# Mutating an antibody Fv against ATP synthase F0F1 subunit epsilon

The target, ATP synthase F0F1 subunit epsilon: MKIKIVTPYKIVEFNNAKLIVFKTVEGEMGVLDKRAPIITKLAISDVRIQTEEGEEKLKVIDGFLHCDGNSNVVILTEEVGKPEEFDPHKFRKEE

The starting Fv, with its heavy chain (HC) and light chain (LC) each numbered sequentially: VH: QVQLVQSGAEVKKPGASVKVSCKASGYTSTIYLLSWVRQAPGQGLEWMGWILVGSGITSYNQKLQGRVTMTTDTSTSTAYMELRSLRSDDTAVYYCARGRRDDRASFYYWGQGTLVTVSS VL: DIVMTQSPDSLAVSLGERATINCKSSQSLLSYLPKRNLLTWYQQKPGQPPKLLIYWGSRRASGVPDRFSGSGSGTDFTLTISSLQAEDVAVYYCQSSKNFRVTFGQGTKLEIK

Here is the predicted structure of the unmutated complex.
């Protein structure tokens, strides 16, 4: 499964992902494989991506996720980075 | 060099629809944002929306709510903007525009523009 | 939505003199990682599409003369033409792309005095 995280100024890629877990405005969701195509709105949250080398966690700031059903996932977000790079009081999800 | 070539001028009546095309050339396809921007005679620039080419994610200007649809055909490297229920104040030059790989937020490449005239 | 306000609406400047155009956004245009000002300047001449001059608030696009410079950060930005040339007569627009939405300023018409 290929994952591309697209911001206005960069792309972060994972070419061999097995699972992506993310939070929508309606709850947490996971994509394991190329089953059903979906487009969904992302909450401000940590996305977890599992690869052969282990799990990577990235924070995203709003956006959209598109899974095409053919092992391609695209996330469009304003910001992406390691969770520790973000001020937790500045980028809190709405409750 | 990236070039954006748009379809020709159109004259429409109120209530009709228009579909403007924008063909990209100059390099292999990548993921990029393609925006549509219009400019009424003597007026400023108005952003209509964008489509993320490669995935089909869109975002539209709320003022155009329900009247605009943006699509792409990757086999021909062509994007389309359709504006429905045309009114006389939709008379404008319509541009497609896009950024670079490392800066998707700035419109480095612009189409030549397509004049759409809506006359009663 | 972010409101982009340019000042002045029109400006007349003598050849060789400095021209200054201001752009103010209703929200900070500073991205987080890396910190970038998501602010772009365009020049538009009659009958032509806009031409990108400055991106990220201060970076000059390829082929843009060095008399054009951008400055500012956050909400307040300035386009400066250090020595006005006749070919600089145009309308100038600032643009935000913050929040996945594009907003243009209303434009500033620059003329020779």
């Amino acid at each position: 499964m290929k994952i591309k995280i697209v911001t206005p100024y960069k792309i972060v890629e994972f070419n061999n992902a097995k699972l992506i877990v993310f939070k929508t405005v309606e709850g947490e969701m996971g994509v394991l494989d190329k089953r059903a195509p979906i487009i969904t709105k992302l909450a401000i949250s940590d996305v977890r991506i599992q690869t052969e080398e282990g799990e990577e966690k990235l924070k995203v700031i709003d956006g959209f996720l598109h899974c095409d059903g053919n092992s391609n996932v695209v996330i469009l977000t304003e910001e992406v980075g390691k969770p520790e790079e973000f001020d937790p009081h500045k980028f809190r999800k709405e409750e | 060099q990236v070039q954006l070539v748009q379809s020709g001028a159109e004259v429409k009546k109120p209530g009709a629809s228009v579909k403007v095309s924008c063909k990209a050339s100059g390099y292999t396809s990548t993921i990029y944002l393609l925006s549509w921007v219009r400019q009424a005679p003597g007026q400023g620039l108005e952003w209509m929306g964008w489509i993320l080419v490669g995935s089909g994610i869109t975002s539209y200007n709320q003022k155009l709510q329900g009247r605009v649809t943006m699509t792409t055909d990757t086999s021909t490297s062509t994007a389309y903007m359709e504006l429905r229920s045309l009114r006389s104040d939709d008379t404008a030059v319509y541009y497609c525009a896009r950024g670079r790989r490392d800066d998707r937020a700035s419109f480095y490449y612009w189409g030549q523009g397509t004049l759409v005239t809506v006359s009663s | 939505d972010i409101v982009m306000t340019q000042s002045p609406d029109s400006l007349a400047v003598s050849l060789g003199e400095r021209a200054t155009i201001n752009c103010k956004s209703s929200q900070s245009l500073l991205s987080y990682l890396p910190k970038r000002n998501l602010l772009t300047w365009y020049q538009q001449k009659p009958g032509q599409p806009p031409k990108l001059l400055i991106y990220w608030g201060s970076r000059r696009a390829s082929g843009v003369p060095d008399r054009f410079s951008g400055s500012g950060s956050g909400t307040d930005f300035t386009l400066t033409i250090s020595s006005l040339q006749a070919e600089d007569v145009a309308v100038y627009y600032c643009q935000s792309s913050k929040n996945f939405r594009v907003t243009f300023g209303q434009g500033t018409k620059l003329e020779i005095k």

All structures and binding effects described here were computed, and none was measured.

## The CDR loops from Pro8 to Phe91

The first mutant combined HC I31W/I57L/D103Y. In the starting template, HC Ile31 lay against Val74, HC Ile57 rested on Phe64 and His66, and HC Asp103 grazed Pro8 (residues without a chain label are the target's). Predicted binding was much weaker. The complex could not be modelled reliably, so although two bulky new rings may have crowded the interface, no contacts were available to test that idea.

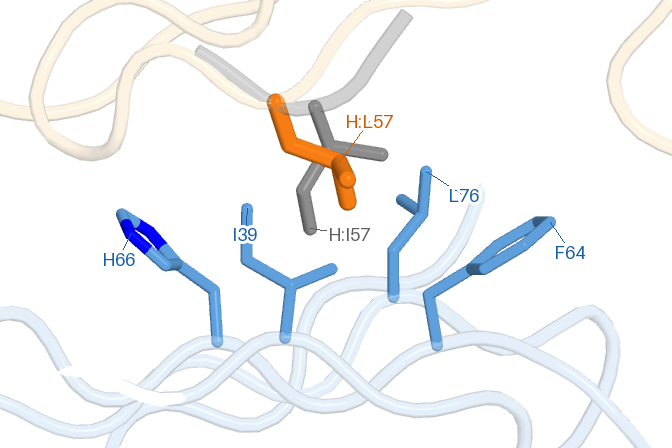
HC I57L beside target Ile39, Phe64, His66 and Leu76, with the old side chain in gray, the new one in orange and target residues in blue. In every panel, a dashed line is a polar contact in that particular model; the text follows the consensus of the predictions, so the two can differ.

Next came HC L52S/D103S with LC S31D. HC Leu52 had brushed Val74 and Leu76, HC Asp103 had brushed Pro8, and LC Ser31 had sat against Tyr9. This too gave much weaker predicted binding and no trustworthy placement. Removing a leucine beside hydrophobic residues and adding a carboxylate near Glu78 and Glu79 were both plausible costs.

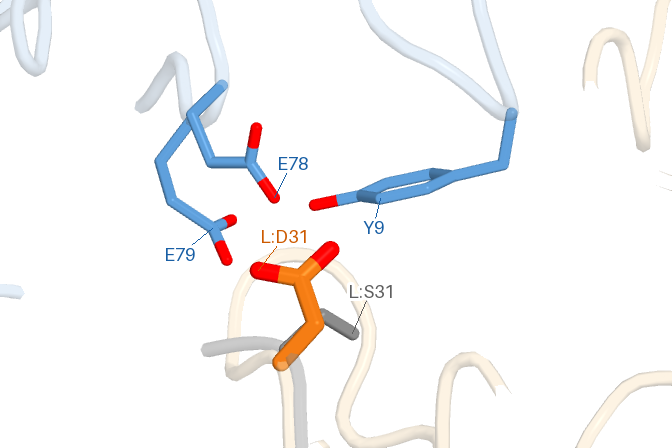
LC S31D, overlaid on the template's pose, with target Tyr9, Glu78 and Glu79.

LC Y32D/L33H/F100Y changed three well-connected residues. LC Tyr32 touched Glu79, Phe86, Lys90 and Phe91 and hydrogen-bonded to the Asp87 backbone, LC Leu33 met Glu85 and Phe86, and both bonded to Glu79 through their backbones. LC Phe100 covered Gly63, Leu76, Thr77 and Glu78. Predicted binding weakened, and the pose was again uncertain. The more polar replacements in CDR-L1 may have suited the target's phenylalanines poorly.

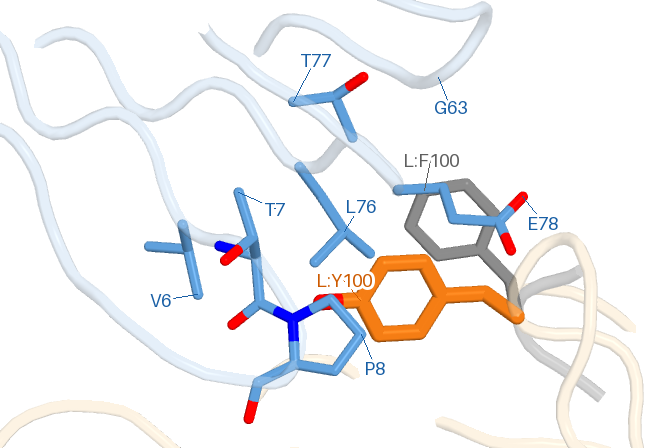
LC F100Y among target Pro8, Gly63, Leu76, Thr77 and Glu78.

## The light chain beside Glu78

LC K98T replaced a lysine that only skimmed Glu78. Predicted binding was essentially unchanged, and the template was kept. The threonine made equally little contact, while LC Phe100 picked up Phe64. The lysine's charge apparently contributed little in this arrangement.

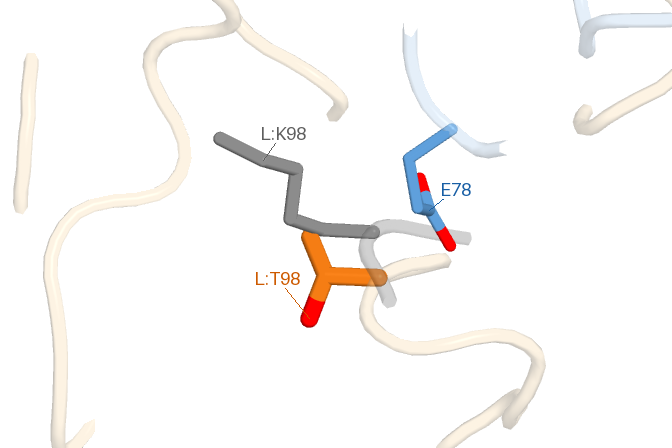
LC K98T next to target Glu78.

LC L38F put a ring in place of a CDR-L1 leucine that leaned on Tyr9. Predicted binding became stronger, and this mutant became the template. The phenylalanine lay against Glu78 instead, while HC Leu52 settled onto Leu76 and LC Tyr32 reached Ile61. Since contacts changed in both chains, the larger side chain probably helped the whole Fv sit better.

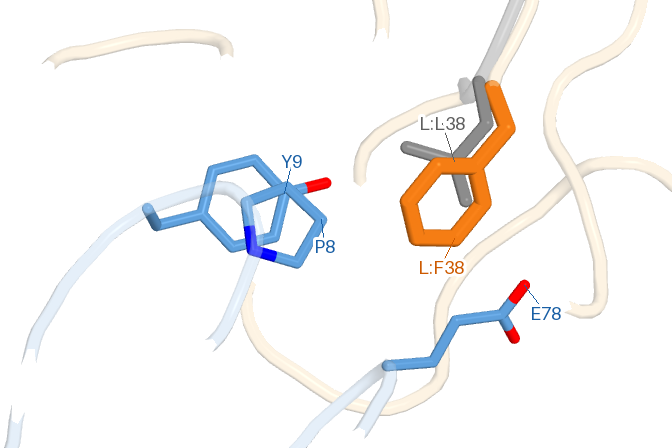
LC L38F with target Pro8, Tyr9 and Glu78, the old binder overlaid on the new pose.

LC S97R lengthened a serine at the fringe of Glu78. The prediction showed no real change in binding, so the serine stayed. The arginine met Pro8 and formed no salt bridge with the glutamate. LC Leu30 and LC Tyr32 gained backbone hydrogen bonds to Lys90 and Asp87, respectively, but LC Phe38 traded Glu78 for Glu79, and the rearrangement seemed to bring no net benefit.

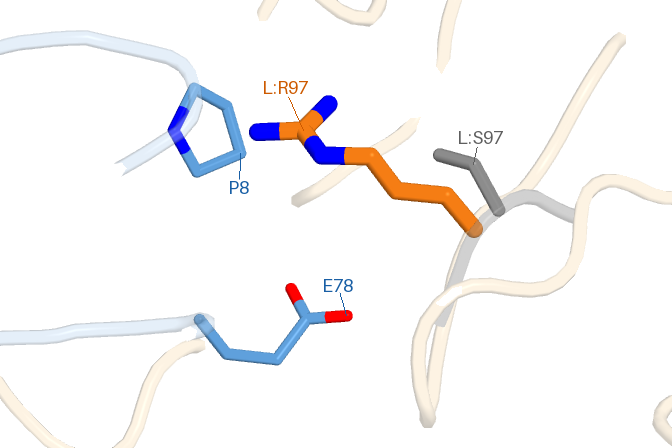
LC S97R near target Pro8 and Glu78.

## The strands carrying His66 and Thr77

HC G56L added a side chain to a CDR-H2 glycine that had no lasting target contact. The result was stronger predicted binding, and the leucine was carried forward. It reached Ile39 and His66, and its backbone hydrogen-bonded to His66. HC Ser55 lost its own backbone bond to His66 and its contact with Val74; LC Phe38 gained Pro8, and LC Trp56 left Tyr9. Covering unused nonpolar surface was the likeliest source of the gain.

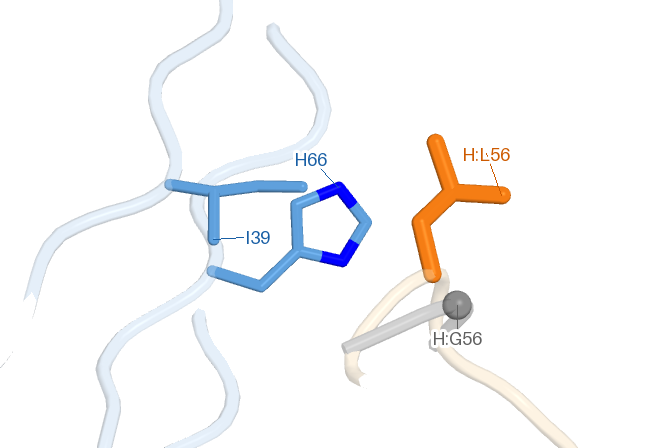
HC G56L with target Ile39 and His66.

LC F100Y was then made alone, on a ring that now spanned Pro8, Leu76, Thr77 and Glu78. Predicted binding held level, leaving the template as it was. Tyrosine kept those contacts and hydrogen-bonded to the Thr77 backbone, while LC Lys98 formed a salt bridge with Glu78. The cost of taking the hydroxyl out of water, or repulsion as LC Lys35 approached Lys90, may have cancelled these additions.

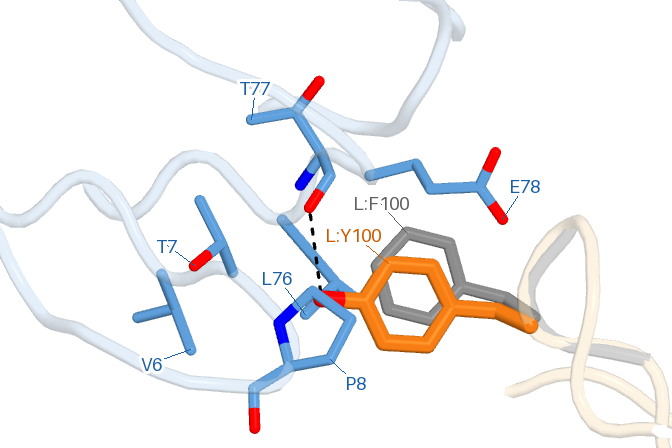
LC F100Y against target Pro8, Leu76, Thr77 and Glu78.

HC S55T added a methyl group to a serine that hydrogen-bonded to His66. It made little difference to predicted binding and was not kept. Threonine nestled against His66 and Val74, but the serine's bond disappeared, as did the one from the HC Leu56 backbone. This looked like an even exchange of polar contact for packing.

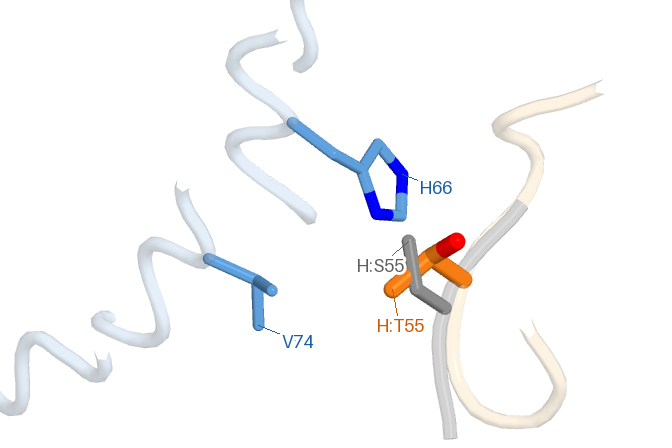
HC S55T beside target His66 and Val74.

## Around the Pro8–Tyr9 loop

HC R101I/D102W came with LC F38R. HC Arg101 had lightly touched Tyr9, HC Asp102 had skirted Pro8 and Tyr9, and LC Phe38 had rested on Pro8 and Glu78. Predicted binding stayed about where it was, and so did the template. Both new CDR-H3 residues remained peripheral. LC Arg38 hydrogen-bonded to Tyr9 and the Glu78 backbone and formed a salt bridge with Glu78, which LC Lys98 no longer touched. Polar bonds may have substituted for the ring's packing, though the accompanying mutations blurred that reading.

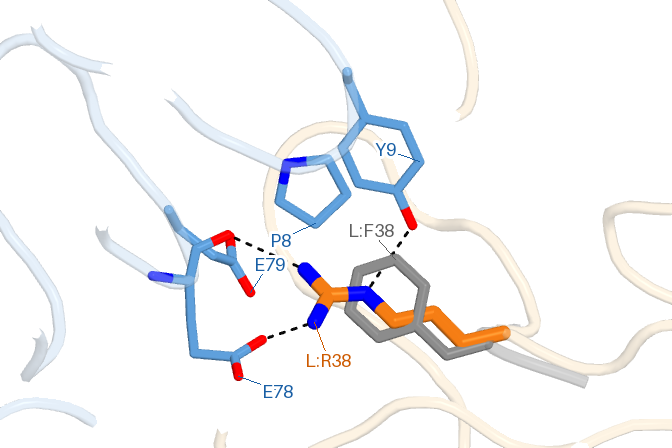
LC F38R with target Pro8, Tyr9, Glu78 and Glu79.

In HC D102Y/D103Q with LC L33F, the two aspartates had been at the edge of the Pro8 loop, while LC Leu33 had met Glu85 and Phe86 and bonded to Glu79 through its backbone. Predicted binding was far weaker. The CDR-H3 replacements made little contact, whereas LC Phe33 kept the leucine's partners and spread onto Lys59, Ile61, Val80 and Gly81. HC Trp50 lost Phe64 and LC Phe38 lost Pro8, so the ring may have gained its contacts by displacing the rest of the Fv.

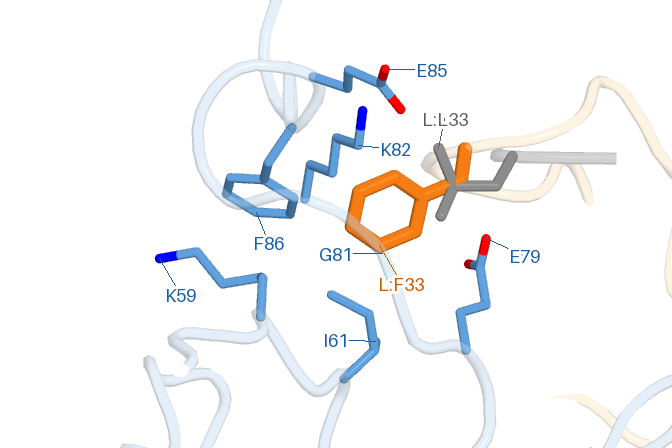
LC L33F among target Lys59, Ile61, Glu79, Gly81, Glu85 and Phe86.

Another mutant joined HC I31L to LC F38Y/F100Y. HC Ile31 had contacted Val6 and Val74, LC Phe38 had covered Pro8 and Glu78, and LC Phe100 had lain across Pro8 and Leu76 through Glu78. Stronger predicted binding made this the new template. HC Leu31 reached Lys4, Ile11 and Val74, and LC Tyr38 kept the phenylalanine's partners. LC Tyr100 hydrogen-bonded to the backbones of Val6, Thr7 and Thr77. Because LC F100Y alone had been neutral, the gain presumably needed at least one of the other mutations.

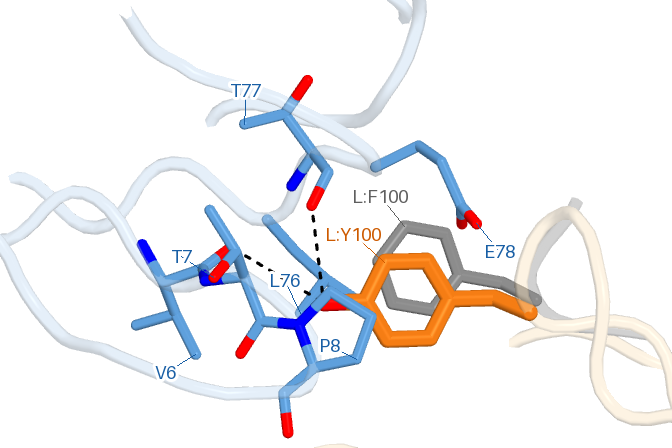
LC F100Y between target Val6, Thr7, Pro8, Leu76, Thr77 and Glu78.

HC R101D reversed the charge of a residue with only glancing contacts to Pro8 and Tyr9. Predicted binding hardly moved, and the arginine was retained. The aspartate merely brushed the same pair and Lys10, which suggested that this position was too peripheral for charge to matter.

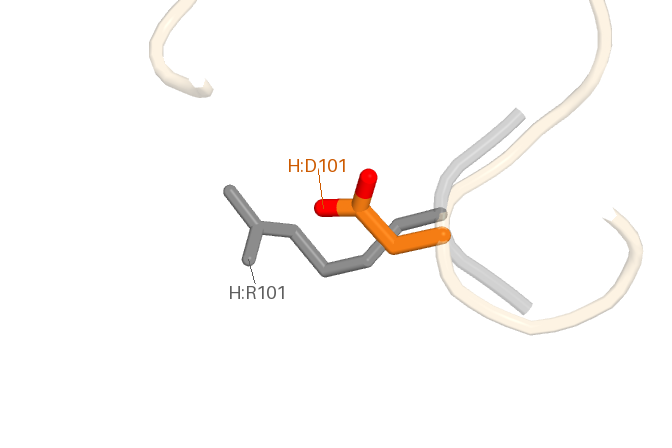
HC R101D, with no target residue close enough to be drawn.

## The Phe86 patch and the central strands

HC S55T/D103N was paired with LC Y32L. HC Ser55 had hydrogen-bonded to His66, and HC Asp103 now shared a backbone hydrogen bond with Pro8. LC Tyr32 had touched Glu79, Phe86 and Phe91 and bonded to Glu79 and Asp87. This mutant was predicted to bind more weakly. HC Thr55 again met His66 and Val74, but HC Asn103 lost the Pro8 bond, and LC Leu32 reached only Ile61 and Glu79. Bonds from HC Leu56 to His66 and LC Tyr100 to Thr7 also went. With HC S55T neutral earlier, the other two mutations were the likelier causes.

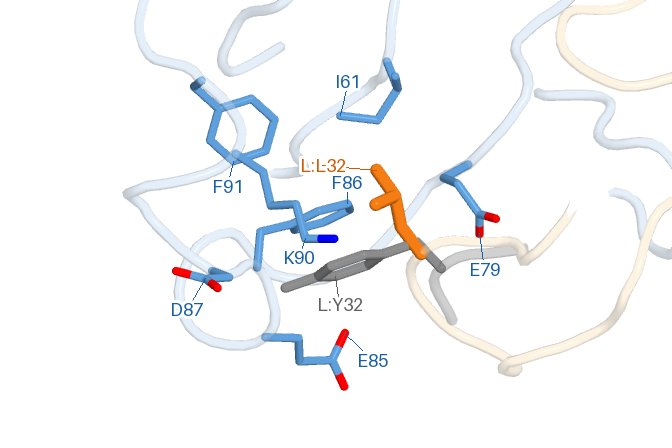
LC Y32L with target Ile61, Glu79, Phe86, Asp87 and Phe91.

HC L56M/D103S with LC Y32G altered the leucine on Ile39 and His66, the aspartate bonded to Pro8, and the tyrosine on Phe86 and Phe91. Here predicted binding fell sharply. HC Met56 held His66 but not Ile39, HC Ser103 preserved the Pro8 bond, and LC Gly32 kept only its backbone bond to Glu79. New light-chain contacts with Tyr9 and Glu78 did not compensate. Losing the ring, and perhaps loosening CDR-L1 with a glycine, offered the simplest explanation.

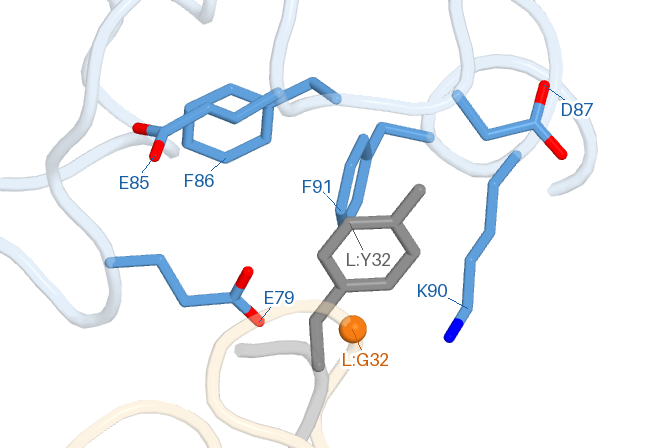
LC Y32G near target Glu79, Phe86, Asp87 and Phe91.

HC S55T/A105V was combined with LC Y100L. HC Ser55 had bonded to His66, HC Ala105 had lacked a consistent partner, and LC Tyr100 had bonded to the backbones of Val6, Thr7 and Thr77. Predicted binding strengthened, and all three mutations entered the template. HC Thr55 lay against His66 and Val74, HC Val105 reached Pro8, and LC Leu100 fitted against Pro8, Leu76, Thr77 and Glu78. LC Tyr32 lost its bonds to Glu79 and Asp87 but gained Ile61, while HC Leu31 added Val6 and LC Leu33 added Glu85. Better nonpolar fit apparently outweighed the lost hydrogen bonds, although no single mutation could be credited.

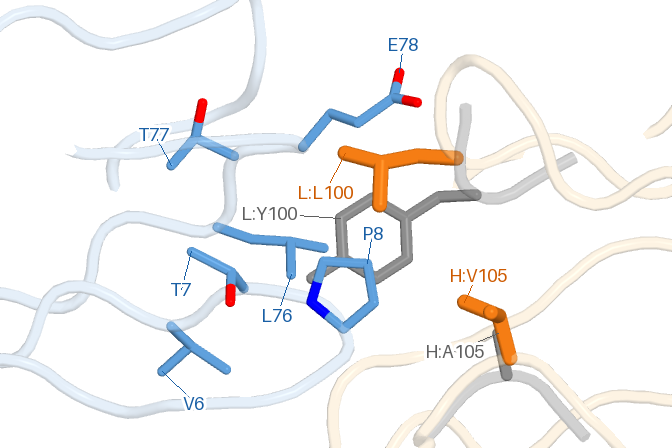
LC Y100L and HC A105V around target Pro8, Leu76, Thr77 and Glu78.

HC L52I/D103G with LC Y38S changed a leucine resting on Leu76, an aspartate now only grazing Pro8, and the ring over Pro8 and Glu78. Predicted binding was much weaker, and the template stood. No dependable pose emerged. Shrinking LC Tyr38 may have undone the earlier benefit of a large side chain there, but either heavy-chain mutation could have contributed.

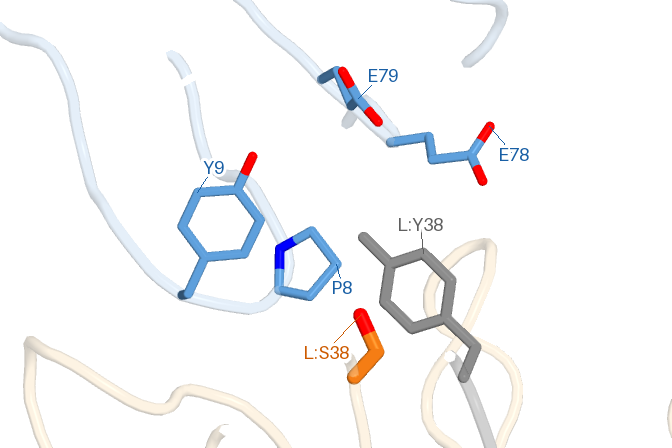
LC Y38S with target Pro8, Tyr9, Glu78 and Glu79.

## What the target wants from a binder

The best design carried HC I31L/S55T/G56L/A105V and LC L38Y/F100L. Its interface was modelled with confidence, and its predicted binding was far stronger than that of the starting Fv.

Its sequence: VH: QVQLVQSGAEVKKPGASVKVSCKASGYTSTLYLLSWVRQAPGQGLEWMGWILVGTLITSYNQKLQGRVTMTTDTSTSTAYMELRSLRSDDTAVYYCARGRRDDRVSFYYWGQGTLVTVSS VL: DIVMTQSPDSLAVSLGERATINCKSSQSLLSYLPKRNYLTWYQQKPGQPPKLLIYWGSRRASGVPDRFSGSGSGTDFTLTISSLQAEDVAVYYCQSSKNLRVTFGQGTKLEIK

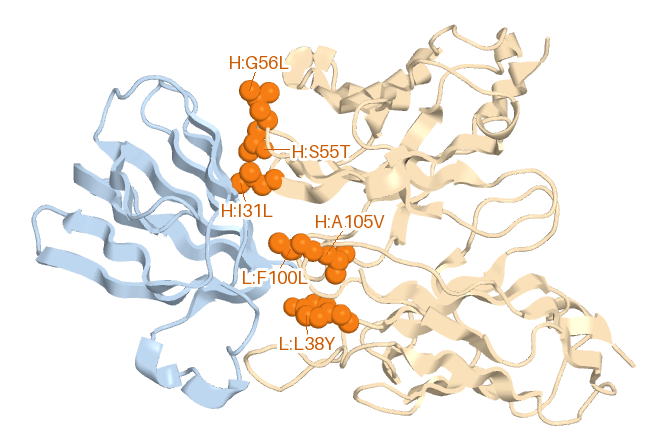
The final complex, with the target in pale blue, the binder in pale orange and side chains that differ from the start as orange spheres.

The predictions favored broad, largely nonpolar coverage of the target's strands. HC Leu31 covered Val6, Ile11 and Val74, while HC Trp50, Leu52 and Ile57 shared Leu76, with the tryptophan and isoleucine also on Phe64. At His66, leucine was favored over glycine at HC 56, and serine or threonine served at HC 55. Pro8 was surrounded by HC Arg104, which also bonded to the loop's backbone, HC Val105, LC Tyr38 and LC Leu100. LC 38 suited a large side chain reaching Glu78, preferably aromatic, and LC 100 accepted leucine or a ring. LC Tyr32 and LC Leu33 held the patch around Glu79, Phe86 and Phe91.

The predictions argued for leaving LC Tyr32, LC Leu33, HC Leu52 and HC Asp103 alone. Every mutant that changed one had weaker predicted binding, though always with other mutations present, and the aspartate's sparse contacts did not explain its pattern. Charge changes at HC 101, LC 97 and LC 98 achieved little, and extra hydrogen bonds or salt bridges were no guarantee of a gain. The clearest predicted benefits came from placing a larger hydrophobic side chain where the target had room for it.